Researcher: The target is a DUF861 domain-containing protein from unclassified Microbacteriaceae: MNKARVNLYETADSGITDIMEGPWKAIQVVALEPLATTSLTTQGEEHCVFTVEGTATVNEPDGRSWQFSKGDTVSLPLGGTCTITAGPNGFRYLIISMRVD

The starting design is a 68-residue minibinder: GKFSKPTLKAIAIAYLLAYQFKKKGIIKEDPIIYIFPPKEKISEKEFEDLVKENEDLVEKLANKILEQ

Predicted structure:
Amino acid sequence: MNKARVNLYETADSGITDIMEGPWKAIQVVALEPLATTSLTTQGEEHCVFTVEGTATVNEPDGRSWQFSKGDTVSLPLGGTCTITAGPNGFRYLIISMRVD
Amino acid sequence: GKFSKPTLKAIAIAYLLAYQFKKKGIIKEDPIIYIFPPKEKISEKEFEDLVKENEDLVEKLANKILEQ
């Protein structure tokens, strides 16, 4: 999926250009269907996930879990991994993925 | 460990998005920023500089995200 993630950032606004310029691999708004699960890992990149709408459970590999709602953020520096399960009304989030050396 | 500069900037952007949501009445409680794996601390000066540098950008981003 090469281009599904650019519609939010197709503005000519120079401020948004600053976000898109840099070590960013992706800056996207993603919607998970209710109860859908996705995994985030760090393989030469880091992630920051901001909750726009809905809720999610964020699960750590050791079994610890966190409930996320509108306005909450999870940051995954290198070494981090989690699974995200959308709540009963779905989960809409902004993800910033950035290449790190 | 310490944060990479790109991650610190991303956290500053997320902080500002939450602030915009709170300012607009979309959320009422202070939001959580959870970092996994845990890091020791964020440089206060560097974070404050990033927040200041990105305020206007993030206001525009928040409006874009909230647009239907």

How does it sit?

Modeller: All structures and outcomes here are computed, not measured. The binder's first helix lies across target Cys48, Phe50, Ile96 and Met98. Binder residues 32 to 36 pair through backbone hydrogen bonds with the target strand carrying Thr73 and Ser75, while the second helix meets target Leu8 and Ile19.

Researcher: What happens with binder lysine 9 to methionine, isoleucine 11 to tyrosine, leucine 57 to tyrosine and leucine 61 to valine?

Modeller: That variant ranks far worse, with no reliable placement. Ile11 originally meets target Ser75, and Leu57 target Gly15 and Ile19. Tyrosines may crowd those sites, but no substitution is isolated.

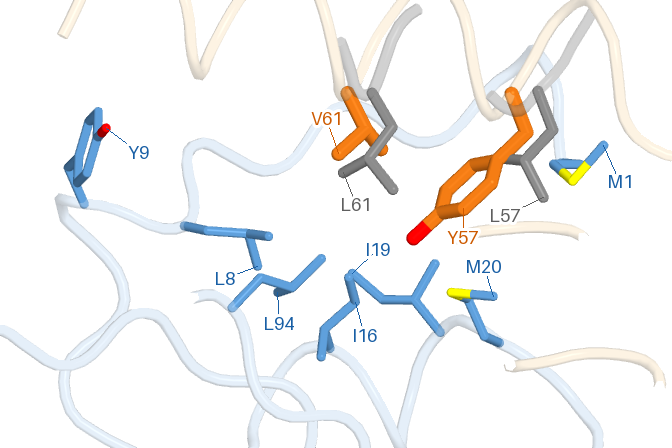
Leucine 57 to tyrosine and leucine 61 to valine near target Ile19 and Leu94, with old side chains gray, new ones orange and target residues blue. Here and below, any dashes link polar atoms that lie close in one sampled model; the description keeps to bonds found in a majority of the models.

Researcher: And isoleucine 35 to valine with leucine 57 to isoleucine?

Modeller: This ranks better and becomes the best design so far. Val35 keeps target Pro77 and adds Ser75, while Ile57 keeps target Ile19 but leaves Gly15. The smaller valine may fit the paired strands more closely, though either substitution could be responsible.

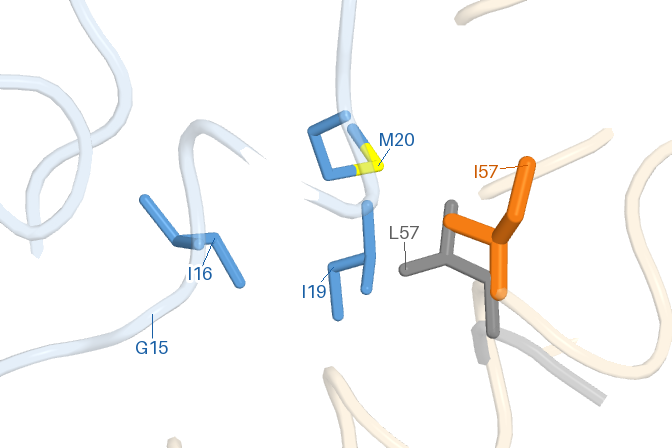
Leucine 57 to isoleucine beside target Gly15 and Ile19.

Researcher: What about proline 6 to lysine, alanine 14 to methionine, isoleucine 32 to valine and tyrosine 34 to tryptophan?

Modeller: They are predicted to be very damaging. Met14 reaches more of the target, including Cys48 and Phe50, but Trp34 loses tyrosine's hydrogen bond to target Glu60, and Ile13 leaves target Ile96. Extra bulk may wedge the helix outward.

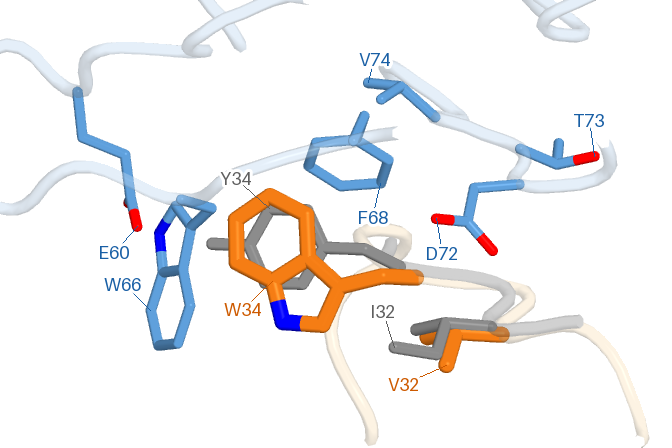
Tyrosine 34 to tryptophan and isoleucine 32 to valine near target Glu60, Trp66 and Asp72.

Researcher: Alanine 14 to serine, phenylalanine 21 to leucine, isoleucine 32 to proline and leucine 61 to isoleucine?

Modeller: The variant comes out far behind in the prediction, its position uncertain. Ile32's backbone bonds to target Asp72 and Thr73. Proline lacks an amide hydrogen, so it plausibly disrupts that pairing.

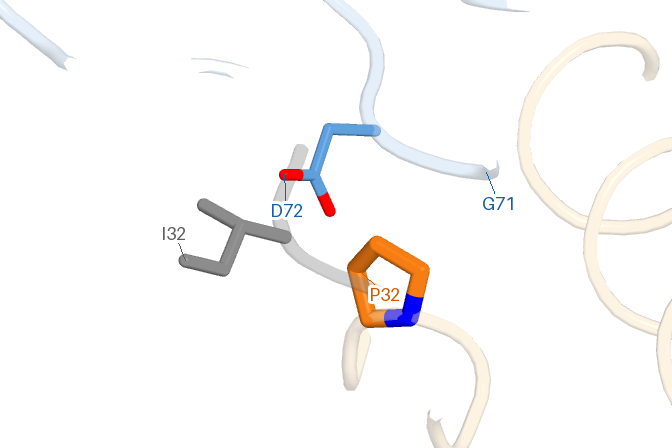
Isoleucine 32 to proline, overlaid on the earlier pose, beside target Gly71 and Asp72.

Researcher: How do phenylalanine 3 to valine and proline 37 to tyrosine fare?

Modeller: They are expected to reduce affinity. Both original loop residues rest against target Pro77. Those contacts disappear, as does Lys39's, and Tyr37 meets target Gly80 instead. Uncovering that nonpolar proline ring may be the cost.

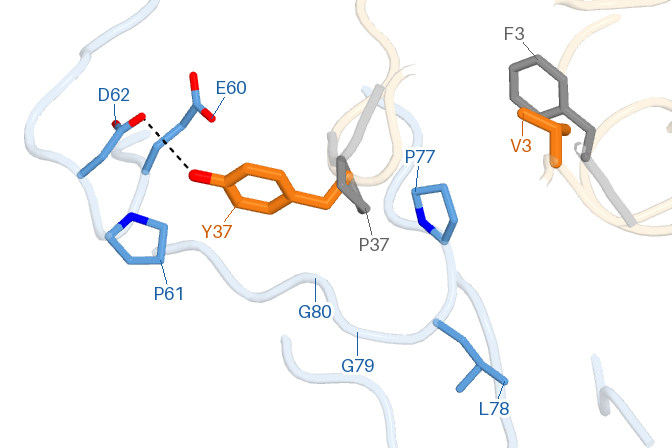
Proline 37 to tyrosine and phenylalanine 3 to valine around target Pro77 and Gly80.

Researcher: Proline 6 to alanine with tyrosine 34 to lysine?

Modeller: That ranks far worse. Ala6 only grazes target Pro23 and Met98, where proline nestled. Lys34 abandons target Glu60, Trp66 and Phe68 for a salt bridge with Asp72, and the binder shifts. Charge pairing apparently cannot replace the lost packing.

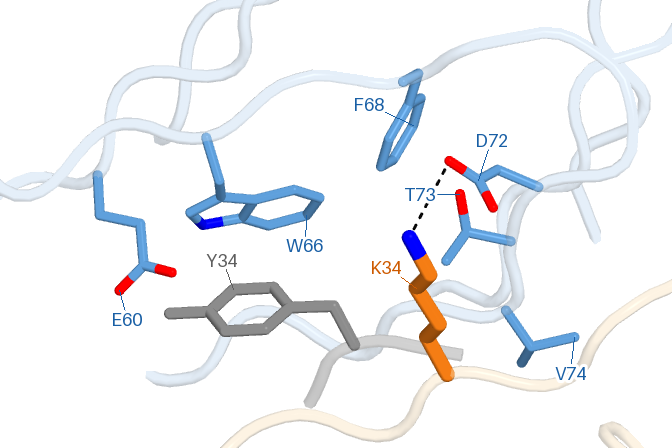
Tyrosine 34 to lysine among target Trp66, Phe68 and Asp72.

Researcher: What of isoleucine 33 to leucine and glutamine 68 to isoleucine?

Modeller: The pair is predicted to be very harmful, leaving no convincing complex. Ile33 lies against target Thr73, while terminal Gln68 only brushes target Val6 and Arg92. Leucine favors strands less than isoleucine does, but the contacts don't explain so large a drop.

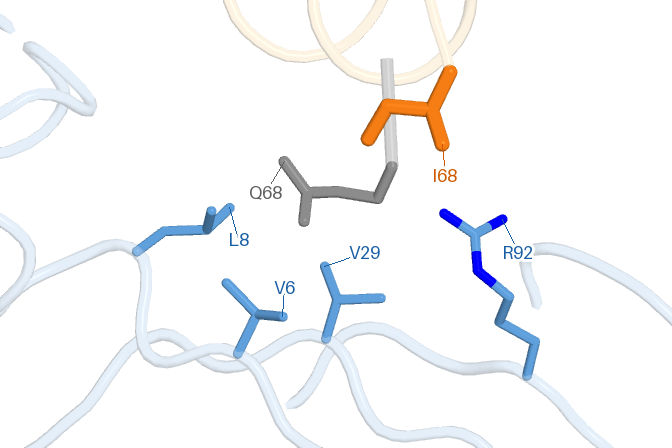
Glutamine 68 to isoleucine, overlaid on the earlier pose, near target Val6 and Arg92.

Researcher: Leucine 17 to tyrosine, isoleucine 27 to tryptophan, tyrosine 34 to isoleucine and phenylalanine 36 to leucine?

Modeller: These are expected to reduce affinity sharply, and no dependable pose emerges. Larger rings replace the side chains meeting target Phe50 and Lys70, while the binder strand loses both aromatics near target Glu60. Crowding and lost packing could each contribute.

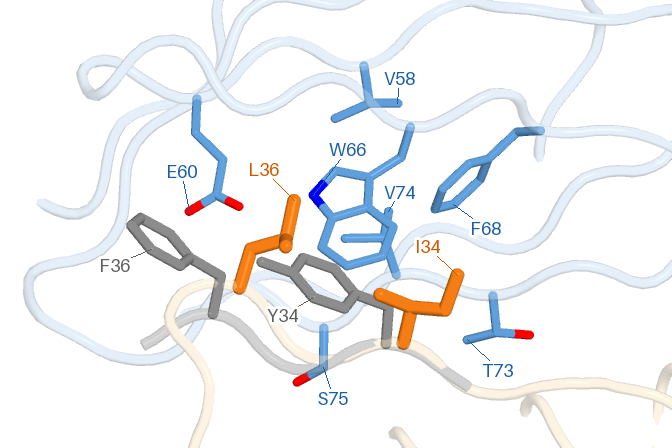
Phenylalanine 36 to leucine and tyrosine 34 to isoleucine near target Glu60 and Trp66.

Researcher: Consider isoleucine 32 to lysine, lysine 39 to serine, leucine 50 to phenylalanine and leucine 61 to phenylalanine.

Modeller: That ranks far worse, although Lys32 forms a salt bridge with target Asp72 and Phe61 adds target Leu8 and Leu94. Ser39 loses target Pro77, and position 50 stays off the interface. The contacts offer no clear explanation.

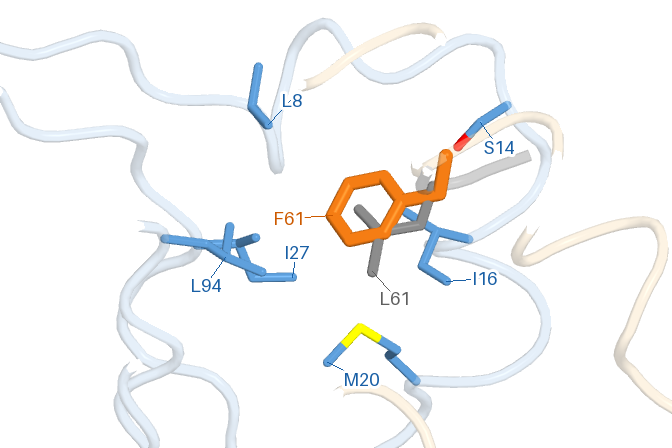
Leucine 61 to phenylalanine among target Leu8, Ile16 and Leu94.

Researcher: Serine 4 to methionine, threonine 7 to arginine, isoleucine 57 to methionine and glutamine 68 to alanine?

Modeller: The prediction puts this far behind. The hydrogen bonds from Ser4 and Thr7 to target Glu46 vanish, and arginine hardly engages it despite the opposite charge. Met57 also leaves target Ile19. Short polar side chains seem better matched to that glutamate.

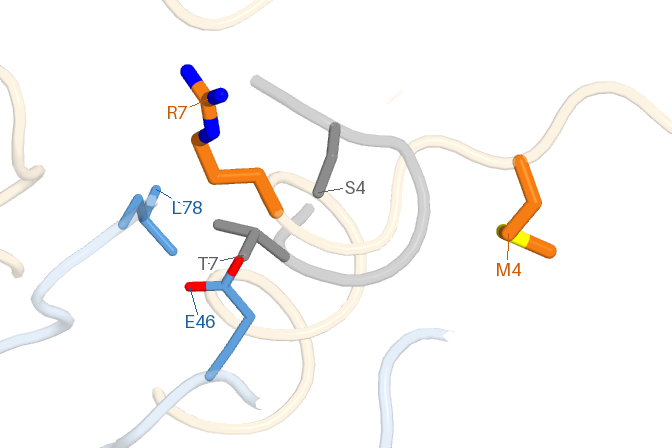
Threonine 7 to arginine and serine 4 to methionine near target Glu46, with the old binder overlaid on the new pose.

Researcher: And serine 4 to lysine with tyrosine 34 to threonine?

Modeller: Together they are predicted to be very damaging. Lys4 loses the bond to target Glu46. Thr34 gives up target Trp66 and Phe68, and its backbone pairs with Val74 instead of Thr73 and Ser75. The binder shifts, suggesting that tyrosine helps align the strands.

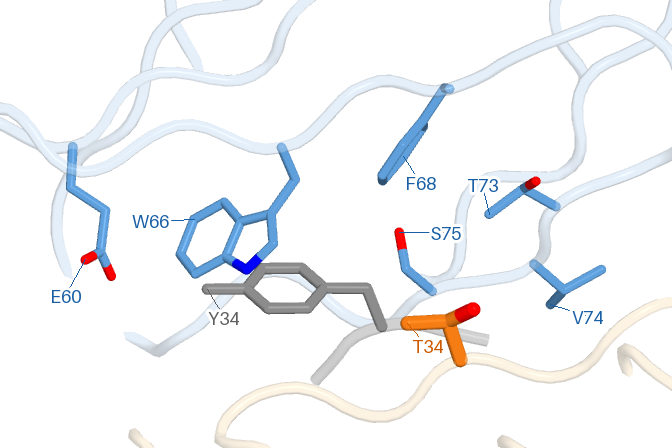
Tyrosine 34 to threonine beside target Trp66, Phe68 and Val74.

Researcher: Isoleucine 13 to threonine and glutamine 68 to methionine?

Modeller: This ranks far worse. Thr13 keeps target Ile96 and adds Met20, Met68 merely skims target Arg5, and Val35 loses target Ser75. Burying a hydroxyl among nonpolar residues may be costly, though these modest contact changes don't settle it.

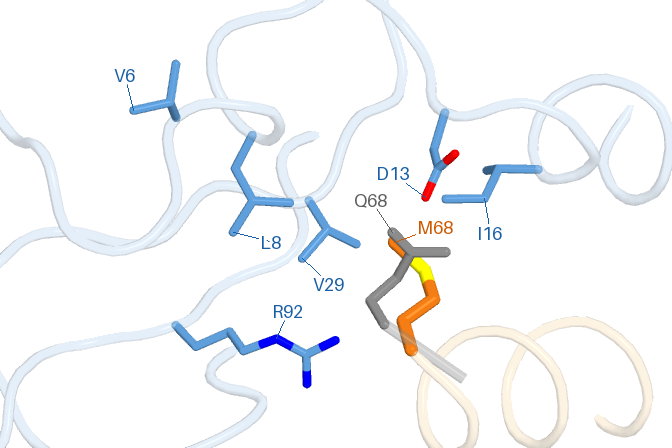
Glutamine 68 to methionine near target Val6 and Arg92.

Researcher: What about threonine 7 to asparagine, isoleucine 32 to leucine, phenylalanine 36 to isoleucine and lysine 64 to isoleucine?

Modeller: They are expected to enhance affinity, and all four join the best design so far. Asn7's amide side chain suits its polar neighbors, keeping the bond to target Glu46 and adding one to Ser75. Leu32 gains target Phe68, Ile36 trades target Leu76 for Val74, and Ile64 reaches target Ile16 alongside Leu8. Added nonpolar packing with intact strand pairing probably helps, but no single substitution can be credited.

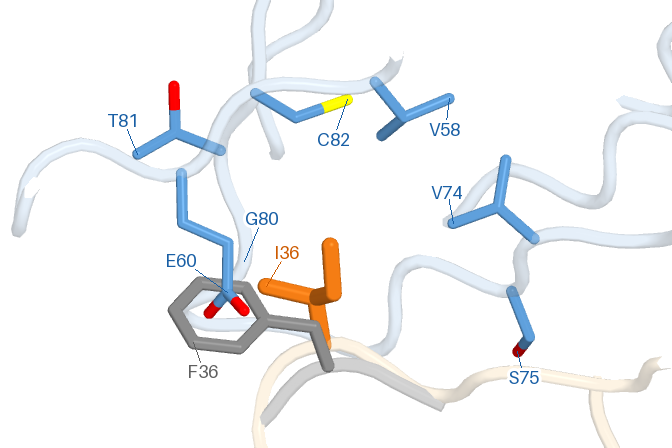
Phenylalanine 36 to isoleucine beside target Glu60 and Val74.

Researcher: Phenylalanine 21 to isoleucine with leucine 32 to phenylalanine?

Modeller: That comes out far behind in the prediction. Phe32 retains leucine's partners, whereas Ile21 keeps target Phe50 but exchanges Val52 for Lys70, and Ile13 loses target Ile96. The first helix may sit less snugly.

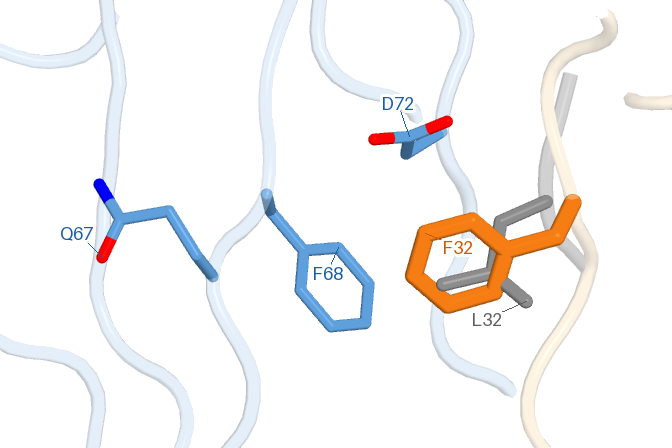
Leucine 32 to phenylalanine beside target Phe68 and Asp72.

Researcher: How about isoleucine 11 to histidine and alanine 14 to histidine?

Modeller: They are predicted to be harmful. His11 hydrogen-bonds to target Ser75, but Asn7 stops doing so. His14 spreads from target Thr73 onto Cys48, Phe50 and Ile96, while binder Ala10 and Ile13 lose packing. The rings seem to displace their neighbors.

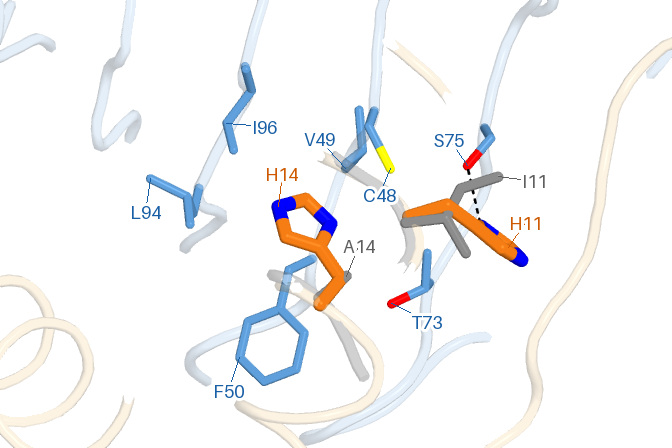
Alanine 14 to histidine and isoleucine 11 to histidine against target Phe50, Thr73 and Ser75.

Researcher: Proline 6 to methionine and isoleucine 36 to histidine?

Modeller: This variant ranks worse. Met6 gains target Gly22 and Trp24 but loses Val100, and His36 swaps target Val74 for Leu76 and Gly80. The helices also lose contacts with target Ile96 and Ile19, which may outweigh the gains.

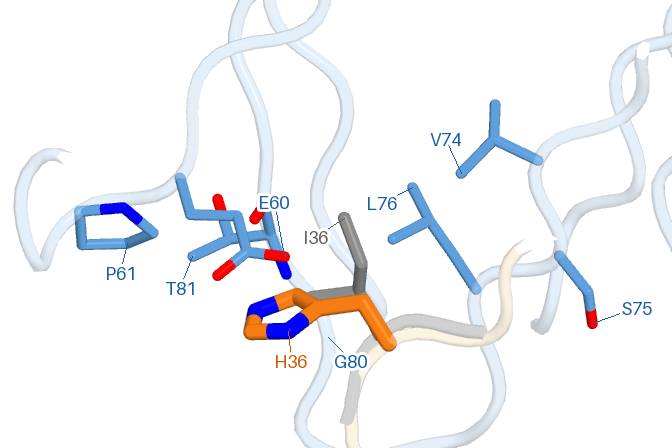
Isoleucine 36 to histidine near target Glu60, Val74 and Leu76.

Researcher: Which design is best overall?

Modeller: The one carrying Asn7, Leu32, Val35, Ile36, Ile57 and Ile64, which ranks better than the start and has a confidently predicted interface: GKFSKPNLKAIAIAYLLAYQFKKKGIIKEDPLIYVIPPKEKISEKEFEDLVKENEDIVEKLANIILEQ

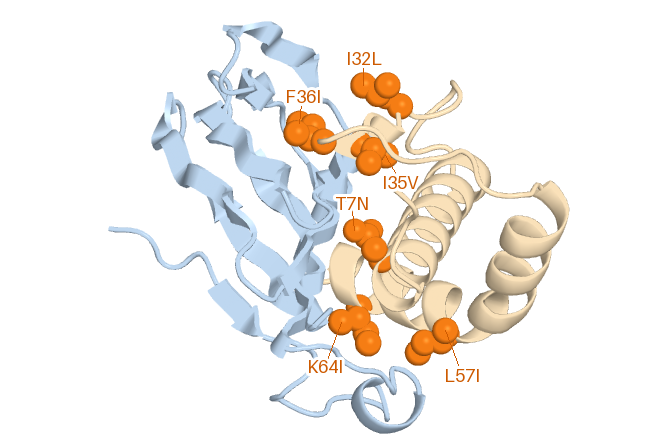
The final complex, with the target pale blue, the binder pale orange and substituted side chains as orange spheres.

Researcher: What does this target want from a binder?

Modeller: The predictions favor a strand paired with target Thr73 and Ser75, with aliphatic side chains at binder positions 32, 33, 35 and 36, and Tyr34 reaching target Glu60 and Trp66. They favor short hydrogen-bonding residues at binder positions 4 and 7 for target Glu46, and a first helix with compact Pro6 and Ala14, nonpolar Ile13 and aromatic Phe21. Binder Pro37 covers target Pro77, while Ile57 and Ile64 suit the nonpolar patch around target Leu8 and Ile19.

Because the substitutions come in groups, these preferences are inferences. The predictions argue against replacing Tyr34, putting proline at 32, enlarging 14 or placing long side chains at 4 and 7, even when new contacts appear.